# A minibinder against an ECF sigma-70 factor

## The starting design and how it sits

The starting design is a 68-residue helical minibinder directed at an ECF-subfamily RNA polymerase sigma-70 factor from Dyadobacter. All structures and binding effects described here are computed, and none is measured.

Target: MRKSILPDRELSLLLSEGCGEAFKILFERNYTTLVRVLGRYSQDPNQIQDWIQEIFAKIWENRDRLKEYEVENFTGYLVVSARNQALRFIEKRKQMDLVFQEHLSHMEIADNNLAESLDRDDLHDAYLVAVTKMPKRVQEAFFLNREKGLTYGKVAEELGTSVKTVEAQISQAMRILRKELTVFLK

Starting design: SDPEENKEFLKQLLAYAKKAVAVFDSKLSQKQLSFVEKALKNGEFTNENVMKAIDLIKEVLEEIKKAQ

In silico complex, binder last:
């Protein structure tokens, strides 16, 4: 019997018993719905893909609980899980954005001593220009690594990305920083 | 590559700071520049050392300003 013709509730039961084929079919059937639902919370296709992977990783890890909750509507369960994942991420990002904006604001306050710190202000201004030229995601990774002292692994956890992504973001940040400050230093 | 670019950037930072120190005649700033010179001598061209060098050069320039 082909599992691909089974209704979602029968596939969810098989999944709760450890059936990887049922998991794959449920993933494939519900992917487009998850993209549409998560699209309400993010315009970034990579972010949506990361959330979907996280949702299904958690479903697999907690598959025993599908029986316990008596899940009759697997798609409804996924939609609730997706909404909760997105809302937790958005709240975490709002808190991080507030901390980041406060940091940027403090960097700009140094301008009020212009006449007495001309050479320092020039280098500091070039640094600020470099940071403002970074894409927002790159700025966030750079801030967490530089100012919060987080390892690339911890930065990836905070941003919901991968170490490979963080490494690329830091490399891009350093290229922008060197470019802008080199102009100043010549 | 990042290490080669970091090496060249560290050289530029040090050259700039040395010119500023020479103009302002600050003896204390020489000790603060030793980190950058040591990183260049030891071939330690990491992103972390570049960031530390930027911070130290800012401090050197601030101390020179205060001495005036």

Binder helices 1 and 3 lie against a largely helical surface. On helix 1, D2, E5 and N6 engage target R178, while F9, L13 and Y16 cover a hydrophobic patch formed by target L181, F184 and L185. Helix 3 runs from target M174 past L181 to L123, with a salt bridge from binder D55 to target R146.

Each variant is compared with the working design, the best one so far. Residues numbered up to 68 are the binder's, and all higher numbers are the target's.

## Around target L181 and M174

I54D puts a carboxylate on helix 3, where isoleucine rests against target L181. Following this substitution, the binder is predicted to bind far more weakly. No reliable pose emerges, plausibly because a charge gives up its water here and gains only hydrocarbon neighbours.

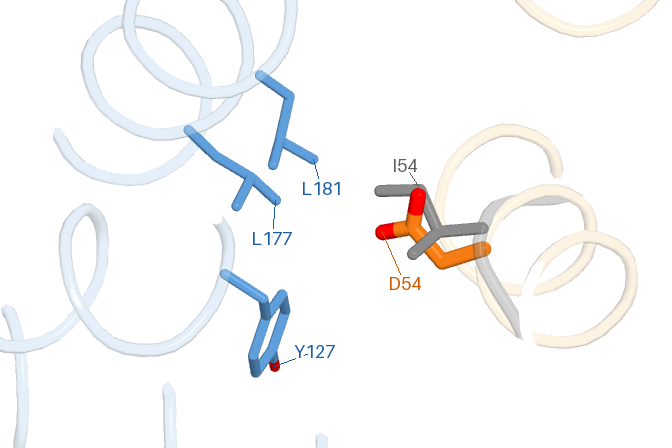
I54D on the earlier design's pose near target Y127, L177 and L181, with the old side chain gray, the new one orange and target residues blue. In every panel, a dashed line is a polar contact in that particular model; some don't hold up in repeat predictions, and the text doesn't count them.

F9H changes the helix 1 ring that lies across target R178, L181 and L185. Against the working design, the variant's modelled binding is much weaker. It has no dependable placement on the target. Histidine is smaller and more polar than phenylalanine, and probably covers the leucines poorly.

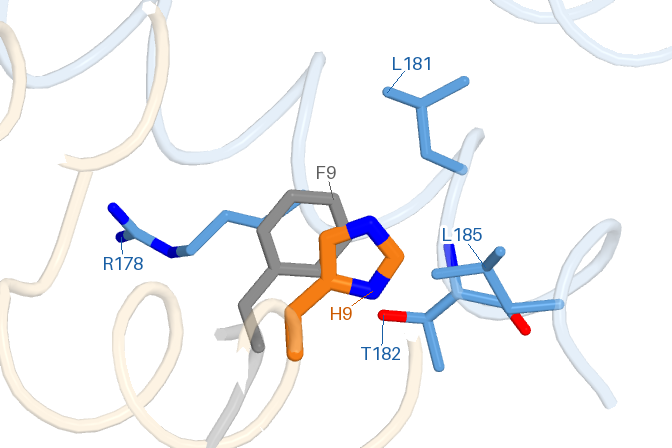
F9H on the earlier design's pose, beside target R178, L181, T182 and L185.

N47Q lengthens a helix 3 amide that touches target M174. If it is introduced, the predicted verdict is severe impairment. The complex can no longer be modelled with confidence, so the cause is uncertain, though the extra methylene may not fit.

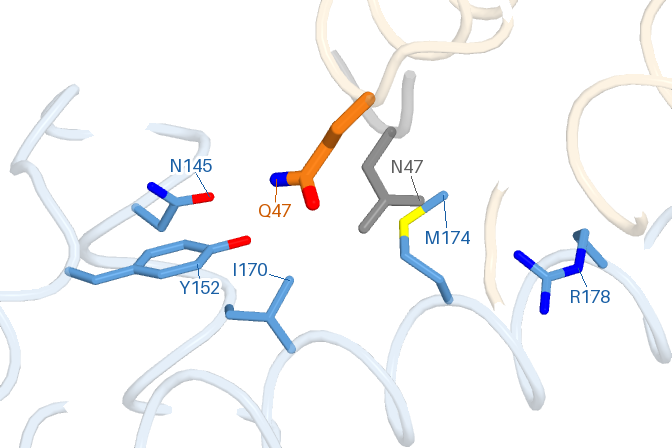
N47Q on the earlier design's pose, near target Y152, I170 and M174.

## Helix 3 near target R120 and L123

E62P replaces a helix 3 glutamate that has no stable contact with the target. The computed effect on binding is neutral. Proline makes no stable contact either, and although it usually disrupts helices, no clear cost appears this near the chain's end. E62 stays.

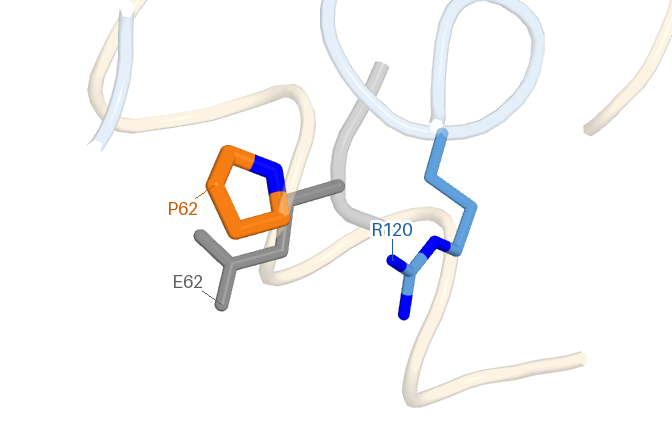
E62P, shown with target R120.

E62D shortens the same unengaged glutamate and keeps its charge. Compared with the working design, it is predicted to enhance affinity. The aspartate also lacks a steady partner in this model, so the contacts do not explain the gain. E62D is carried forward.

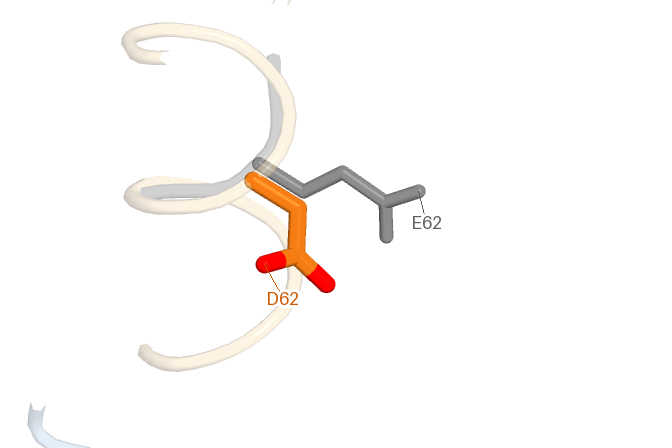
E62D, with the old binder laid onto the new pose and no target residue close enough to draw.

K58F puts an aromatic ring on helix 3, where lysine lies against target L123 and H124. Benchmarked against the working design, the variant ranks higher for predicted binding. F58 keeps those neighbours and adds target R120 and Y127. The pose shifts, bringing binder K19 and V23 onto target L114, and V23 onto A115. A ring probably fills this partly aromatic site better than a flexible, charged chain. K58F joins the working design.

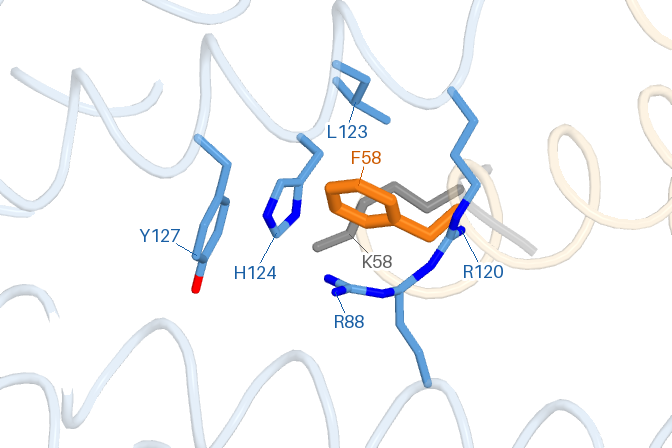
K58F among target R120, L123, H124 and Y127, with the old binder laid onto the new pose.

## From target L114 to R178

A22I enlarges a helix 1 alanine that only grazes target A110 and L114. With it, the binder is expected to bind more weakly. I22 finds no steady contact, the pose moves, and binder F24 and E59 lose target M107 and E91. A β-branched side chain may sit awkwardly here, though the contacts show no direct cause.

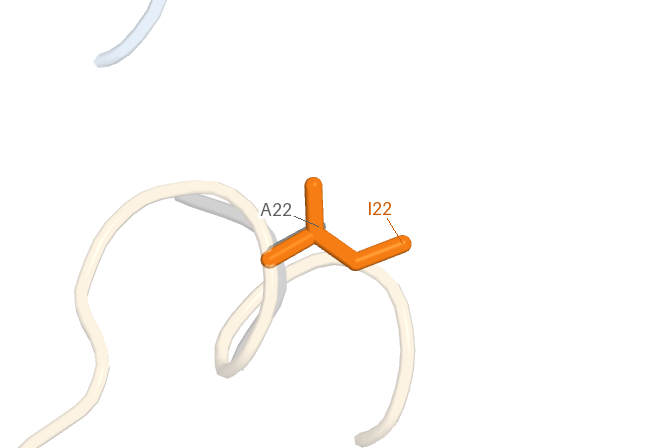
A22I, with the old binder laid onto the new pose and no target residue within drawing range.

E5R reverses the charge of a helix 1 residue that lies along target R178 and forms a salt bridge with it. Set against the working design, the variant binds far more weakly in the prediction. R5 still touches R178, but now pairs like charges. Repulsion likely drives the shift in pose, which separates binder K19 and V23 from target L114.

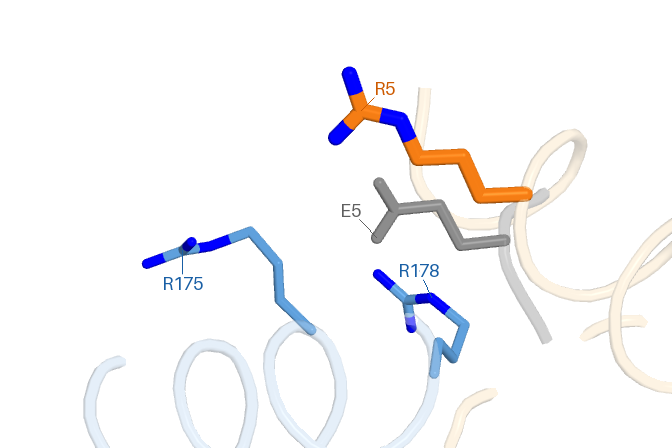
E5R beside target R175 and R178.

I54M replaces the isoleucine against target L181 with a flexible, unbranched hydrophobe. The predicted verdict is a large impairment. M54 meets target Y127 instead, and the pose shifts. Binder Q12 reaches target L185 and K65 pairs with target D122, but D2, Y16 and K19 lose their contacts with target S171, L118 and L114, respectively. Shape appears to matter here as well as hydrophobicity.

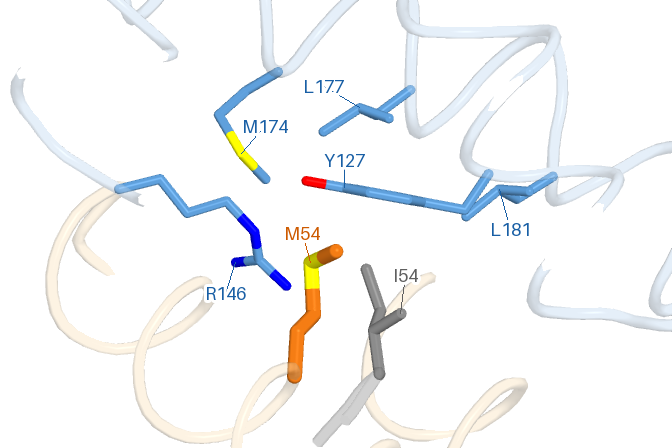
I54M among target Y127, M174, L177 and L181.

## The rim and helix 2

A22K places a lysine where alanine brushes target A110 and L114. Its modelled effect on binding is neutral. K22 holds no steady contact and can presumably point into solvent, which suggests that size alone is not the difficulty with isoleucine. A22 stays.

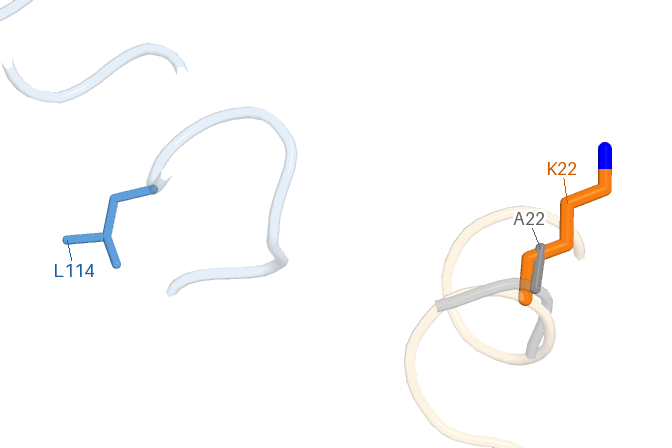
A22K near target L114.

K66N removes a positive charge late in helix 3, where the lysine touches the like-charged target K92. It is predicted to preserve the working design's affinity. N66 makes only glancing contact with K92, so any relief from repulsion may be offset by lost packing. K66 stays.

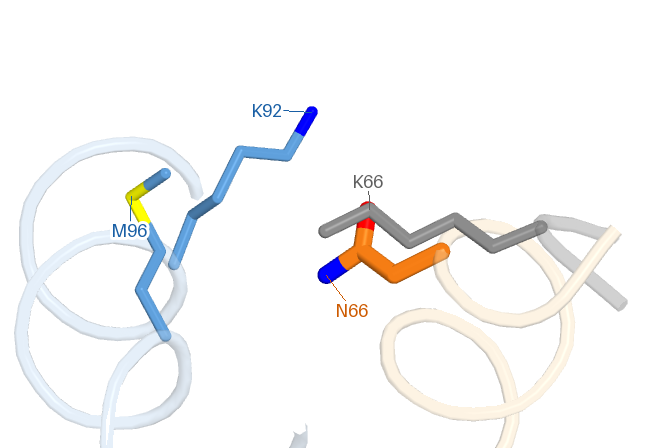
K66N near target K92 and M96.

Q32L changes a helix 2 glutamine that has no lasting target contact. Measured against the working design's prediction, the variant ranks higher for binding. L32 has no lasting contact either. Elsewhere, binder Y16 gains a hydrogen bond to the backbone of target S117. Binder V23 and F24 lose target A115 and M107, and E59 leaves the like-charged target E91. The benefit seems indirect, perhaps through how the binder's helices settle together. Q32L is carried forward.

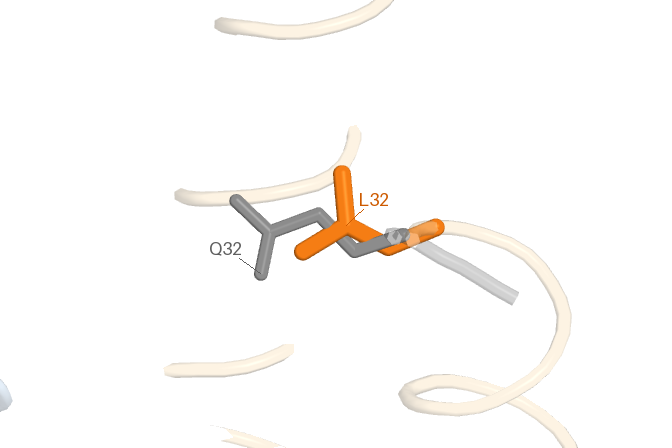
Q32L, with no target residue near enough to draw.

## Helix 1 beside target L185 and L114

L13M alters the helix 1 leucine resting on target L185. Following this substitution, the binder is predicted to bind about as strongly as before. M13 only skims L185, and binder D2 loses its packing against target S171. Close contact at position 13 seems dispensable, but L13 stays.

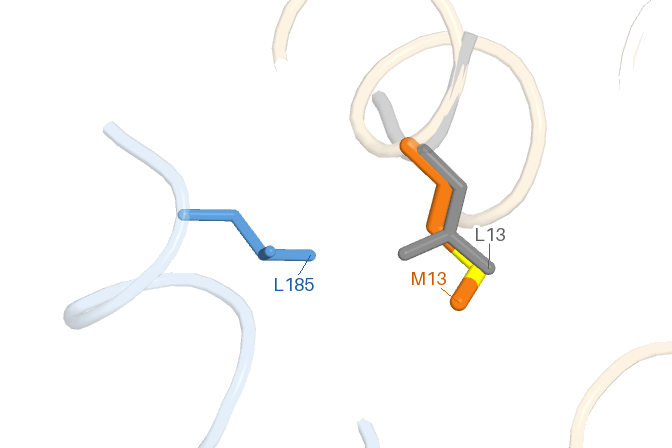
L13M beside target L185.

A22K returns in the design carrying L32, where the alanine has no steady target contact. Variant and working design are predicted to bind about equally. This time K22 lies against target L114, but that peripheral contact apparently adds little, and A22 remains.

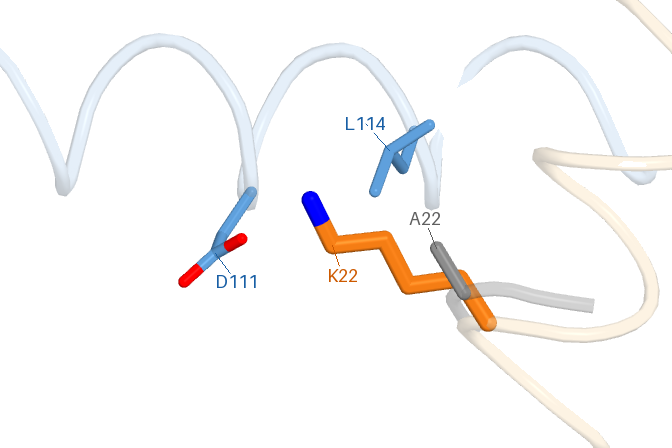
A22K near target D111 and L114.

## Around target R120, L118 and L114

D62R reverses the charge of the helix 3 aspartate, which in the current model touches target R120 and forms a salt bridge with it. If it is introduced, the expected result is severe impairment. R62 has no stable partner. Binder I54 gains target Y127, but Y16 loses target S117 and L118, and K19 loses L114. Since uncharged proline is tolerated in the starting design, repulsion from R120 may matter alongside the missing bridge.

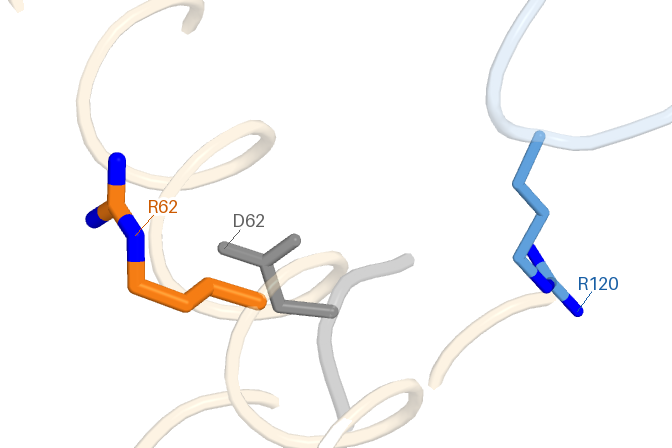
D62R beside target R120.

K19T shortens the helix 1 lysine that rests on target L114. The predicted effect on binding is strongly negative. T19 makes no steady contact, and the pose shifts, taking binder V23 off L114 and Y16 off target S117 and L118. Lysine's long aliphatic stem probably supplies reach that threonine lacks, and threonine also favors helices less.

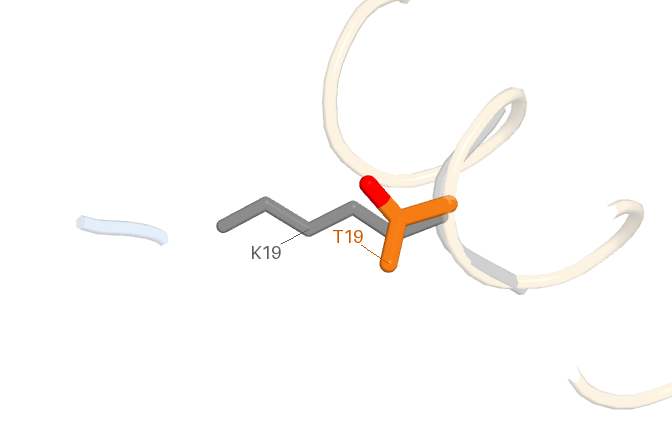
K19T, with the old binder laid onto the new pose and no target residue close enough to draw.

## The hydrophobic face of helix 3

L61I moves the branch point of a leucine nestled against target L118, R120 and L123. Compared with the working design, it is predicted to reduce affinity greatly. I61 keeps R120 and L123 but loses L118. Binder D62 also stops packing against R120, and K65 loses its salt bridge to target D121. Branching nearer the backbone likely limits reach and unsettles this end of the helix.

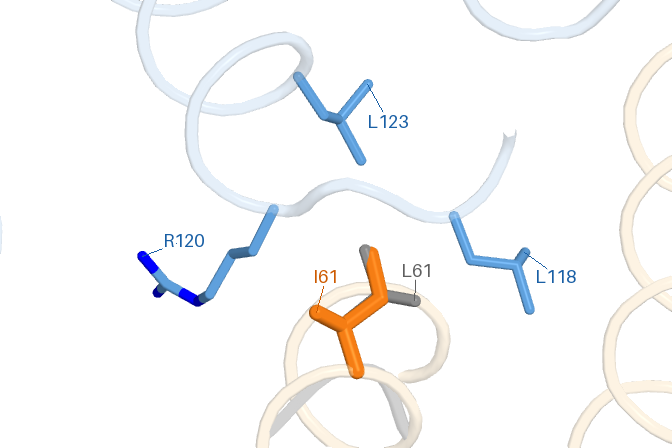
L61I among target L118, R120 and L123, with the old binder laid onto the new pose.

I54M is tried again, now with the isoleucine touching both target L177 and L181. Benchmarked against the working design, the variant ranks lower for predicted binding, though less drastically than before. M54 keeps L181 but trades L177 for target L123, which binder I57 no longer touches. In both backgrounds methionine finds different neighbours, suggesting that compact isoleucine fits better.

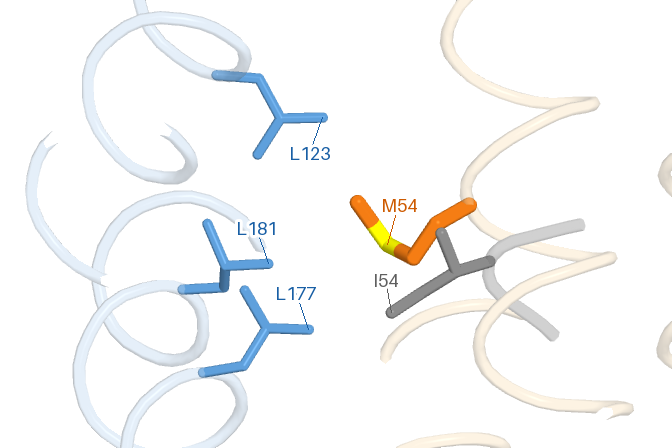
I54M among target L123, L177 and L181.

## What the target wants

The best design carries Q32L/K58F/E62D. Its predicted binding is far better than the start's, and its interface is modelled with confidence.

Final design: SDPEENKEFLKQLLAYAKKAVAVFDSKLSQKLLSFVEKALKNGEFTNENVMKAIDLIFEVLDEIKKAQ

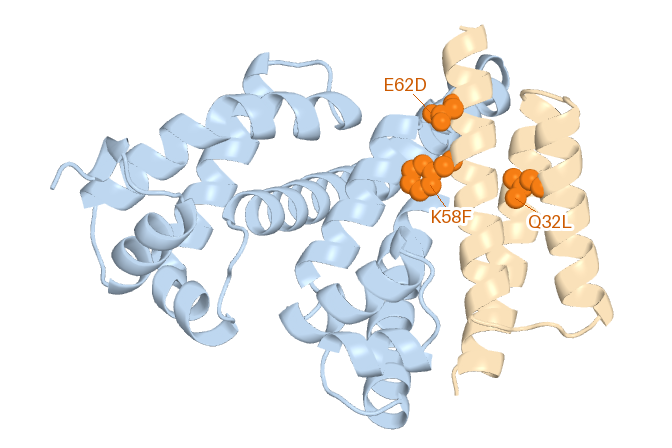
The final complex, with the target pale blue, the binder pale orange and side chains that differ from the start as orange spheres.

The predictions favor a closely fitted hydrophobic centre: binder F9 over target L181 and L185, I54 against L177 and L181, F58 beside L123, H124 and Y127, and L61 reaching L118. They also favor the short amide of N47 at target M174, a long side chain such as K19 at L114, and acids at positions 5 and 62 facing R178 and R120. L32 appears to help indirectly. Binder Y16, M51 and D55 make substantial contacts but are untested.

Positions 13, 22 and 66 accept some change with little predicted effect, although isoleucine at 22 is disfavored. The predictions argue against positive charges facing the target's arginines and against polar groups in the hydrophobic centre. They also call for caution with seemingly conservative substitutions at 47, 54 and 61, where length and branching appear to matter.